Target, a zinc-ribbon domain-containing protein from Bacillota: MFCNKCGAEIDINDKFCNSCGEKIENKDIGSIIFKREKQYYGCIVPIKVFMDGNLVATLNSNTEVTVNTTIGKHKIMFDLWSGNGAEEIEITKEHPNVKVTFKLKMGVVTTKPQIIKIENI

Starting design, a 77-residue minibinder: SMSLRQILQLALPNNMPQMLRAVEQQPQYVDEVIAWFDDMLAKMQKDYKNLDKDDKKQFKAMKKGYKKLKKIKKANQ

Predicted structure:
């Protein structure tokens, strides 16, 4: 899971962020499942997933990862050599577990990742 | 020069001509590129009913590229 102030990866048991020193207070924890939908277009190109500026996953076609994080707004960026896509998602106490499904879309000039579905779990 | 992985990452509809030129310049990779095309075309054919619009464009481009790869291989024998 990641520090709300600096975005550095922290252990769930940490009392302070090892990178910036921010105290890890009582916080509501949620999760995001990042699923790259099965697709043959661009399947040899892995997609990097950044959350709040930190690399949290590199996903091949038809794979997923679960990332533990805090309740609140998170900036998500999907990145590959030909382009990127960025969105903001919110995790709430009412819906603390979210699944984000994405895939590559062929553009006129470049290929870009696109979120196709966001689900509360 | 380009690695095999870099060549395969060019195997997209808009980049197929560049991929083919790279294979012509580095024919030591032609057999592995053909093998990858064979595998991908077979998978897409088997799964054809589930291909989205971009997958179908990929499939069409790879079929054309495959024929050209075979010509490159023959020319280097």
């Amino acid at each position: 899971m990641f520090c709300n102030k600096c975005g550095a990866e922290i252990d769930i048991n940490d009392k302070f962020c090892n990178s910036c020193g921010e105290k890890i207070e009582n916080k509501d924890i949620g999760s995001i499942i990042f699923k790259r939908e099965k697709q043959y277009y661009g399947c040899i190109v892995p997609i990097k997933v950044f959350m709040d500026g930190n690399l949290v996953a590199t996903l091949n076609s038809n794979t997923e990862v679960t990332v533990n994080t805090t309740i609140g707004k998170h900036k998500i960026m999907f990145d590959l050599w030909s382009g990127n896509g960025a969105e903001e998602i919110e995790i709430t106490k009412e819906h603390p577990n979210v699944k984000v499904t994405f895939k590559l879309k062929m553009g006129v000039v470049t290929t870009k990742p696109q979120i196709i579905k966001i689900e509360n779990i | 020069s380009m690695s095999l992985r870099q060549i395969l990452q060019l195997a997209l509809p808009n980049n197929m001509p560049q991929m083919l030129r790279a294979v012509e310049q580095q024919p030591q990779y032609v057999d592995e590129v053909i093998a990858w095309f064979d595998d991908m075309l077979a998978k897409m054919q088997k799964d054809y009913k589930n291909l989205d619009k971009d997958d179908k464009k990929q499939f069409k481009a790879m079929k054309k590229g495959y024929k050209k790869l075979k010509k490159i291989k023959k020319a280097n024998q």

The site centres on a target loop carrying Y40, Y41, I44 and V45, beside a strand running through K103 to M106. All structures and binding outcomes here are computed, and none comes from a measurement. Each candidate edits the incumbent, the best binder so far.

## Candidate 1

Q: Binder Q58, in helix 4, rests against target Y41. Is Q58L predicted to weaken or strengthen the grip?

A: Strengthen it, and this becomes the incumbent. L58 touches both target Y40 and Y41, whose rings probably suit a nonpolar neighbour.

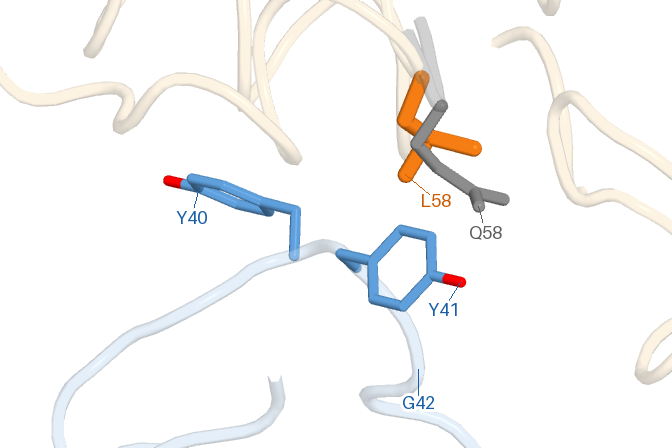
Q58L beside target Y40, Y41 and G42, with the old side chain gray, the new orange and target residues blue. Only one of the repeated predictions is pictured each time, with dashes for its possible hydrogen bonds; the text goes by what most predictions agree on, which may be fewer bonds.

## Candidate 2

Q: Binder R5 touches target I44, L51 touches Y40, and D54 touches Y41 and M106. Is R5I/L51M/D54R expected to reinforce the interaction?

A: No, it is likely undermined badly. M51 keeps target Y40, but backbone hydrogen bonds to I44 and M106 vanish, along with packing on M106. These losses may share the blame.

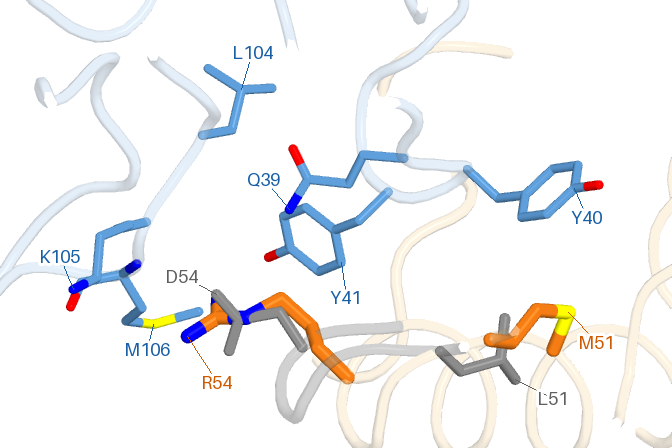
D54R/L51M near target Y40, Y41 and M106.

## Candidate 3

Q: Binder A61, in helix 4, makes no lasting target contact. Does A61Q impair predicted binding?

A: Yes. Q61 also stays off the target, so the contacts do not explain the decline.

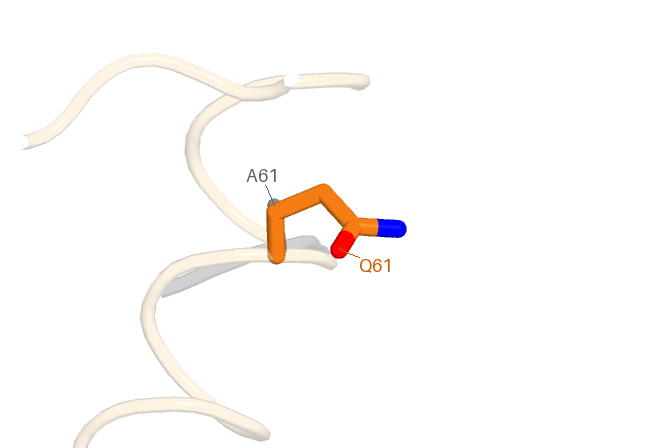
A61Q, with no target residue close enough to draw.

## Candidate 4

Q: Binder L12 touches target Y41, K43 grazes Y40, and D47 bonds with K38 and Y40. Should I prioritize L12M/K43Y/D47E?

A: No, predicted binding falls sharply. The contacts persist and Y43 settles against target Y40, leaving the cause unclear.

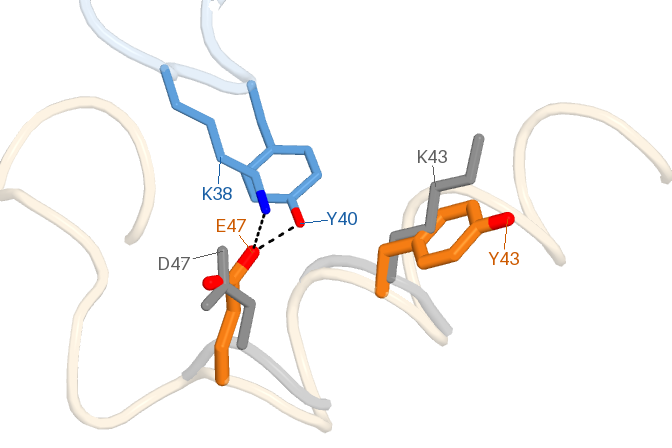
D47E/K43Y beside target K38 and Y40.

## Candidate 5

Q: Binder L8 touches target I44, D47 holds K38 and Y40, and D55 hydrogen-bonds to the Y40 and Y41 backbone. Is L8F/D47T/D55K a poorer predicted binder than the incumbent?

A: Yes, far poorer. No reliable binding arrangement emerges, possibly because both aspartates are removed.

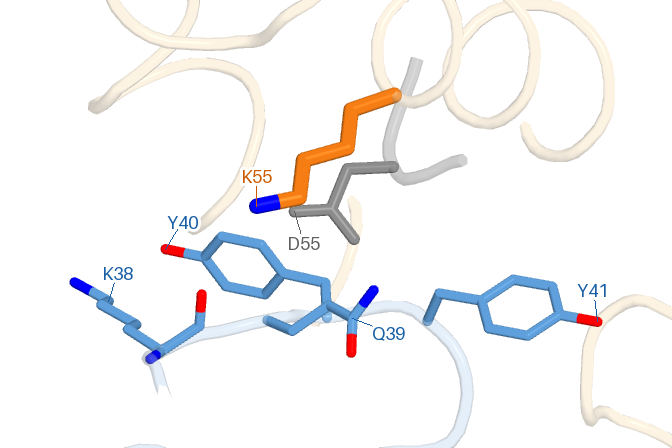
D55K laid onto the earlier pose, near target K38 to Y41.

## Candidate 6

Q: Binder D55, in helix 4, lies against target Q39 and Y40 while bonding to that backbone. Does D55Y alone weaken or strengthen the modelled grip?

A: Weakens it greatly, and the binder's placement becomes uncertain. A small carboxylate can accept hydrogen bonds from neighbouring backbone NH groups, which a bulky tyrosine probably cannot imitate.

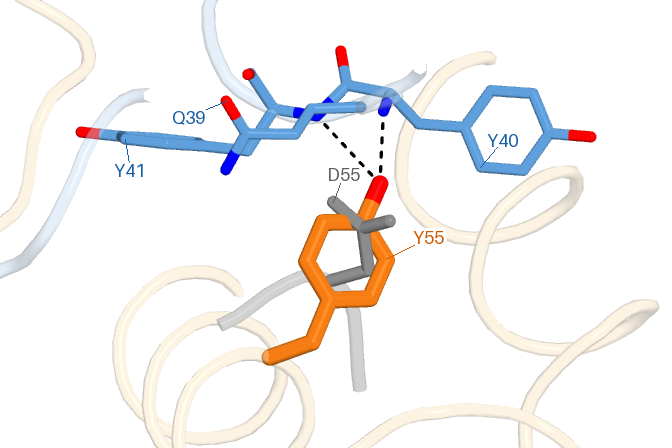
D55Y beside target Q39, Y40 and Y41.

## Candidate 7

Q: Binder D47, in helix 3, forms a salt bridge with target K38 and a hydrogen bond with Y40. Is D47Y expected to reinforce the interaction?

A: No, it is likely undermined severely. Y47 loses both bonds and only brushes target Y40, suggesting that an aromatic ring is no substitute for the short acid.

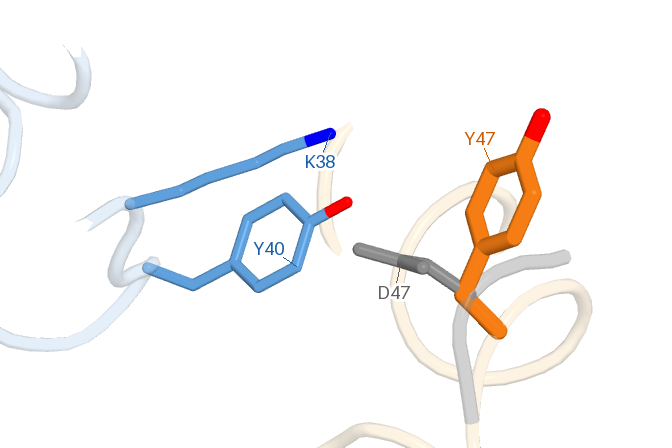
D47Y beside target K38 and Y40.

## Candidate 8

Q: Binder L8 and L12 touch target I44 and Y41 respectively, while D52 bonds with target Q39 and K103. Does L8K/L12V/D52S impair computed binding?

A: Yes, heavily. K8 and V12 keep their partners, but S52 disengages, and packing on target Y40 and Y41 thins elsewhere. The lost polar bonds may contribute.

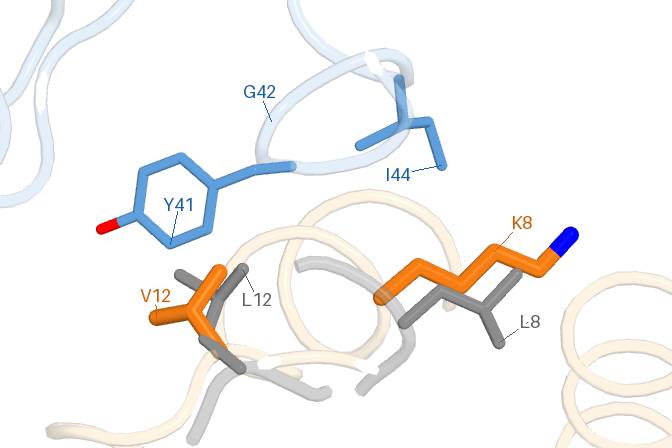
L12V/L8K near target Y41, G42 and I44.

## Candidate 9

Q: Around the end of helix 1, binder L12 touches target Y41, P13 touches Y41 and M106, and N14 grazes M106 to V108. Should I prioritize L12N/P13L/N14G?

A: Yes, predicted binding rises, and all three edits join the incumbent. N12 hydrogen-bonds to the target backbone at Y40, G42, C43 and I44. L13 nestles against target Y41, V45 and T111, while G14 makes little contact. An amide that both donates and accepts hydrogen bonds plausibly suits this loop, though no edit is isolated. The gain comes despite binder D47 losing its salt bridge.

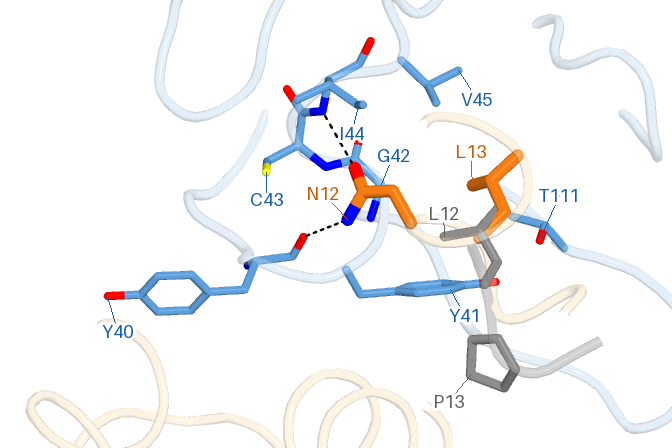
L12N/P13L near target Y40 to V45 and T111, with the old binder laid onto the new pose.

## Candidate 10

Q: Binder N15, F37 and Y48 have no stable target partners. Is N15R/F37H/Y48I a poorer predicted binder than the incumbent?

A: No, about equivalent, and it is not kept. R15 hydrogen-bonds to the target V109 backbone, while H37 and I48 stay clear. The bond may be worth little, or be offset by the other edits.

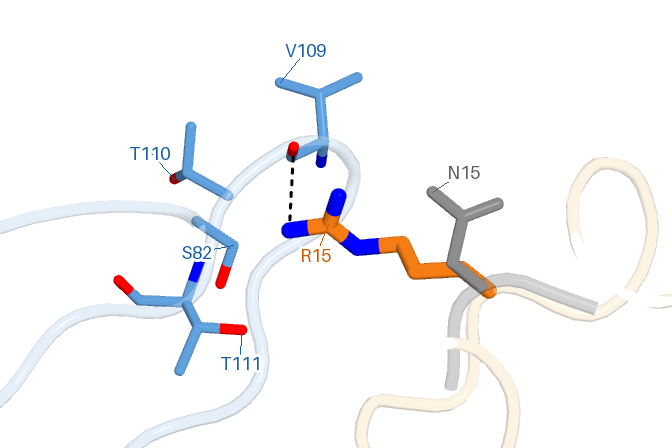
N15R near target S82 and V109 to T111.

## Candidate 11

Q: Binder Q9, in helix 1, touches target I44 and V45 and bonds to the I44 backbone. Does Q9E weaken or strengthen the predicted grip?

A: Neither, so the incumbent stays. E9 keeps the packing, adds target W81 and moves its hydrogen bond there, apparently an even trade.

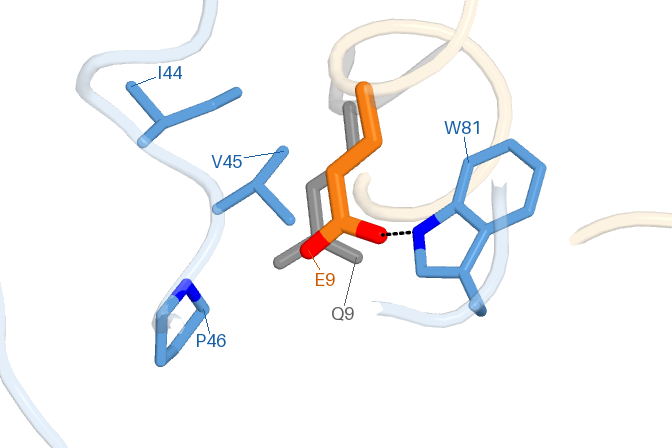
Q9E beside target I44, V45, P46 and W81.

## Candidate 12

Q: Binder D47 bonds with target Y40, D52 with Q39 and K103, and D55 with the loop backbone. Is D47F/D52Q/D55V expected to reinforce the interaction?

A: No, it is likely undermined badly. The binder finds no dependable position, consistent with the damage from replacing D47 or D55 alone.

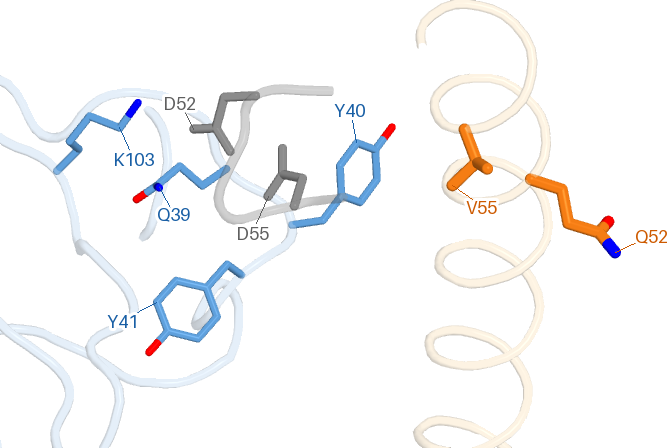
D55V/D52Q laid onto the earlier pose, near target Q39 to Y41 and K103.

## Candidate 13

Q: Binder L8 now only grazes target I44, L13 touches Y41, V45 and T111, and L58 touches Y41. Does L8Y/L13A/L58W impair modelled binding?

A: Yes. Y8 stays peripheral and W58 covers target Y40 and Y41. A13 meets target W81 and bonds to Y41 through its own backbone, but loses the leucine's packing, which may be the cost.

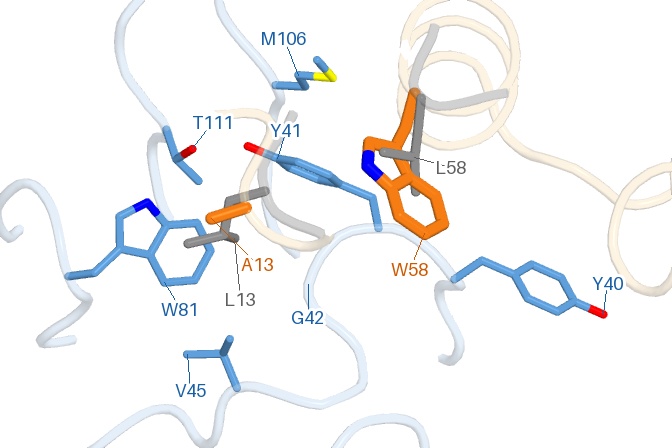
L13A/L58W near target Y40, Y41, V45, W81 and T111.

## Candidate 14

Q: Binder Q9 touches target I44 and V45, while N15 and K53 lack steady partners. Should I prioritize Q9E/N15R/K53E?

A: Yes, predicted binding rises, making this the incumbent. E9 bonds with target W81, R15 with the V109 backbone, and E53 forms a salt bridge with K105. Binder D47 regains target K38. Since Q9E was neutral alone and N15R appeared in a neutral set, the charge reversal is a plausible contributor, but it is untested alone.

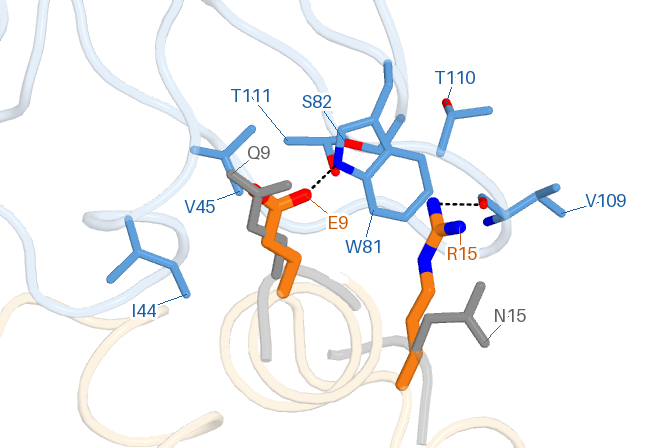
Q9E/N15R near target I44, V45, W81 and V109.

## Candidate 15

Q: Binder E9 touches target I44, V45 and W81, N12 bonds to the loop backbone, and L58 touches Y41. Is E9D/N12E/L58D a poorer predicted binder than the incumbent?

A: Yes, much poorer, with no trustworthy placement. Possibly E12 misses the amide's hydrogen-bond donor, and D58 puts an unwelcome charge against a ring.

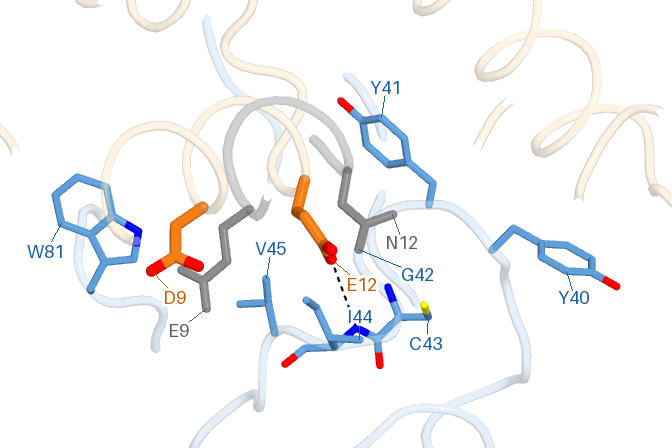
N12E/E9D near target Y40 to V45 and W81.

## Candidate 16

Q: Binder N12 holds the target loop, L13 touches target Y41, V45 and W81, and L58 touches Y41. Does N12H/L13I/L58K weaken or strengthen the computed grip?

A: Weakens it greatly. H12 keeps most backbone bonds but not that to target I44, I13 gives up packing on Y41 and V45, and K58 lies against both tyrosines. Bonds to target Q39, K105 and V109 also disappear, suggesting a poorer overall fit.

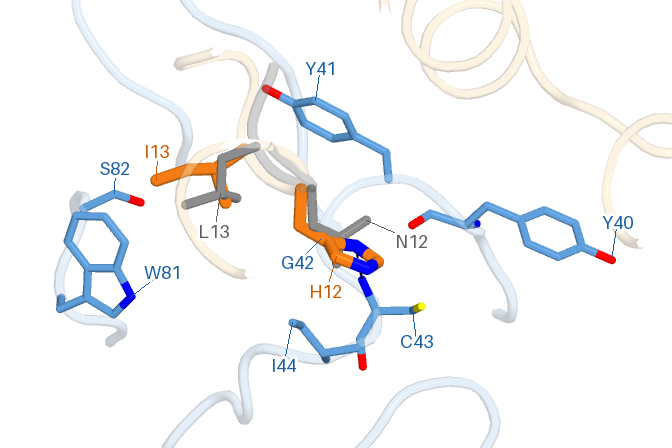
N12H/L13I near target Y40 to I44, W81 and S82.

## Candidate 17

Q: Binder L51 touches target Y40, D52 bonds with Q39 and K103, and D54 touches Y41 and bonds with K105 and M106. Is L51E/D52E/D54K expected to reinforce the interaction?

A: No, it is likely undermined severely. E51 keeps target Y40, and E52 keeps K103 but loses Q39 and approaches the like-charged target E37. K54 still touches target K105 and M106, but the salt bridges to K105 and the M106 hydrogen bond go. Mismatched charges are a likely cause.

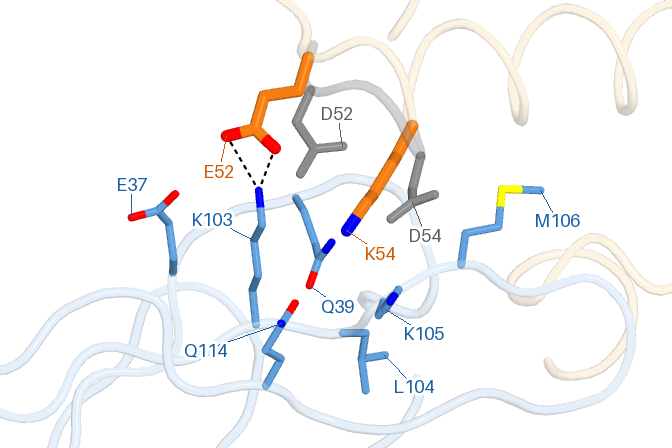
D54K/D52E near target E37, Q39, K103, K105 and M106.

## What this target wants

The best design is candidate 14, carrying Q9E/N15R/K53E on top of L12N/P13L/N14G and Q58L. It is predicted to bind far better than the start, with a confidently modelled interface.

Final sequence: SMSLRQILELANLGRMPQMLRAVEQQPQYVDEVIAWFDDMLAKMQKDYKNLDEDDKKLFKAMKKGYKKLKKIKKANQ

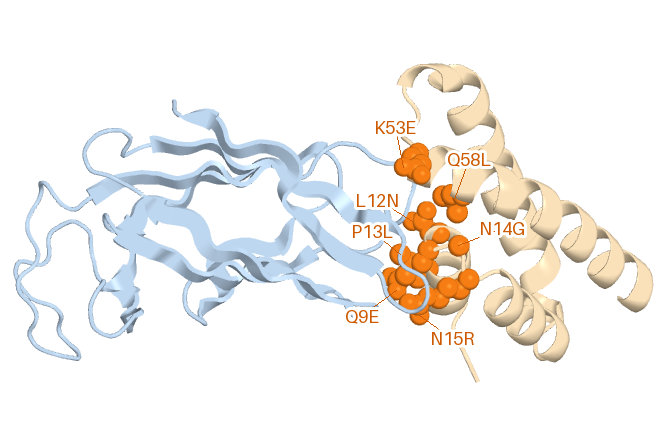
The final complex, target pale blue and binder pale orange, with side chains changed from the start as orange spheres.

The predictions favor small polar side chains that hydrogen-bond to the target's Y40 to I44 loop: binder D55 and N12 for its backbone, and D47 for Y40 and nearby K38. Single edits support D47 and D55, whereas the evidence for N12 comes from combinations.

They also favor leucines at binder 13 and 58 against target Y41, and acids at binder 52 to 54 facing target K103 and K105. Binder 9 accepts glutamine or glutamate.

They disfavor aromatic rings at binder 47 or 55 and glutamine at 61. Less certainly, because these edits came in groups, they disfavor a positive charge at 54, either charge at 58, and replacing N12 or L13.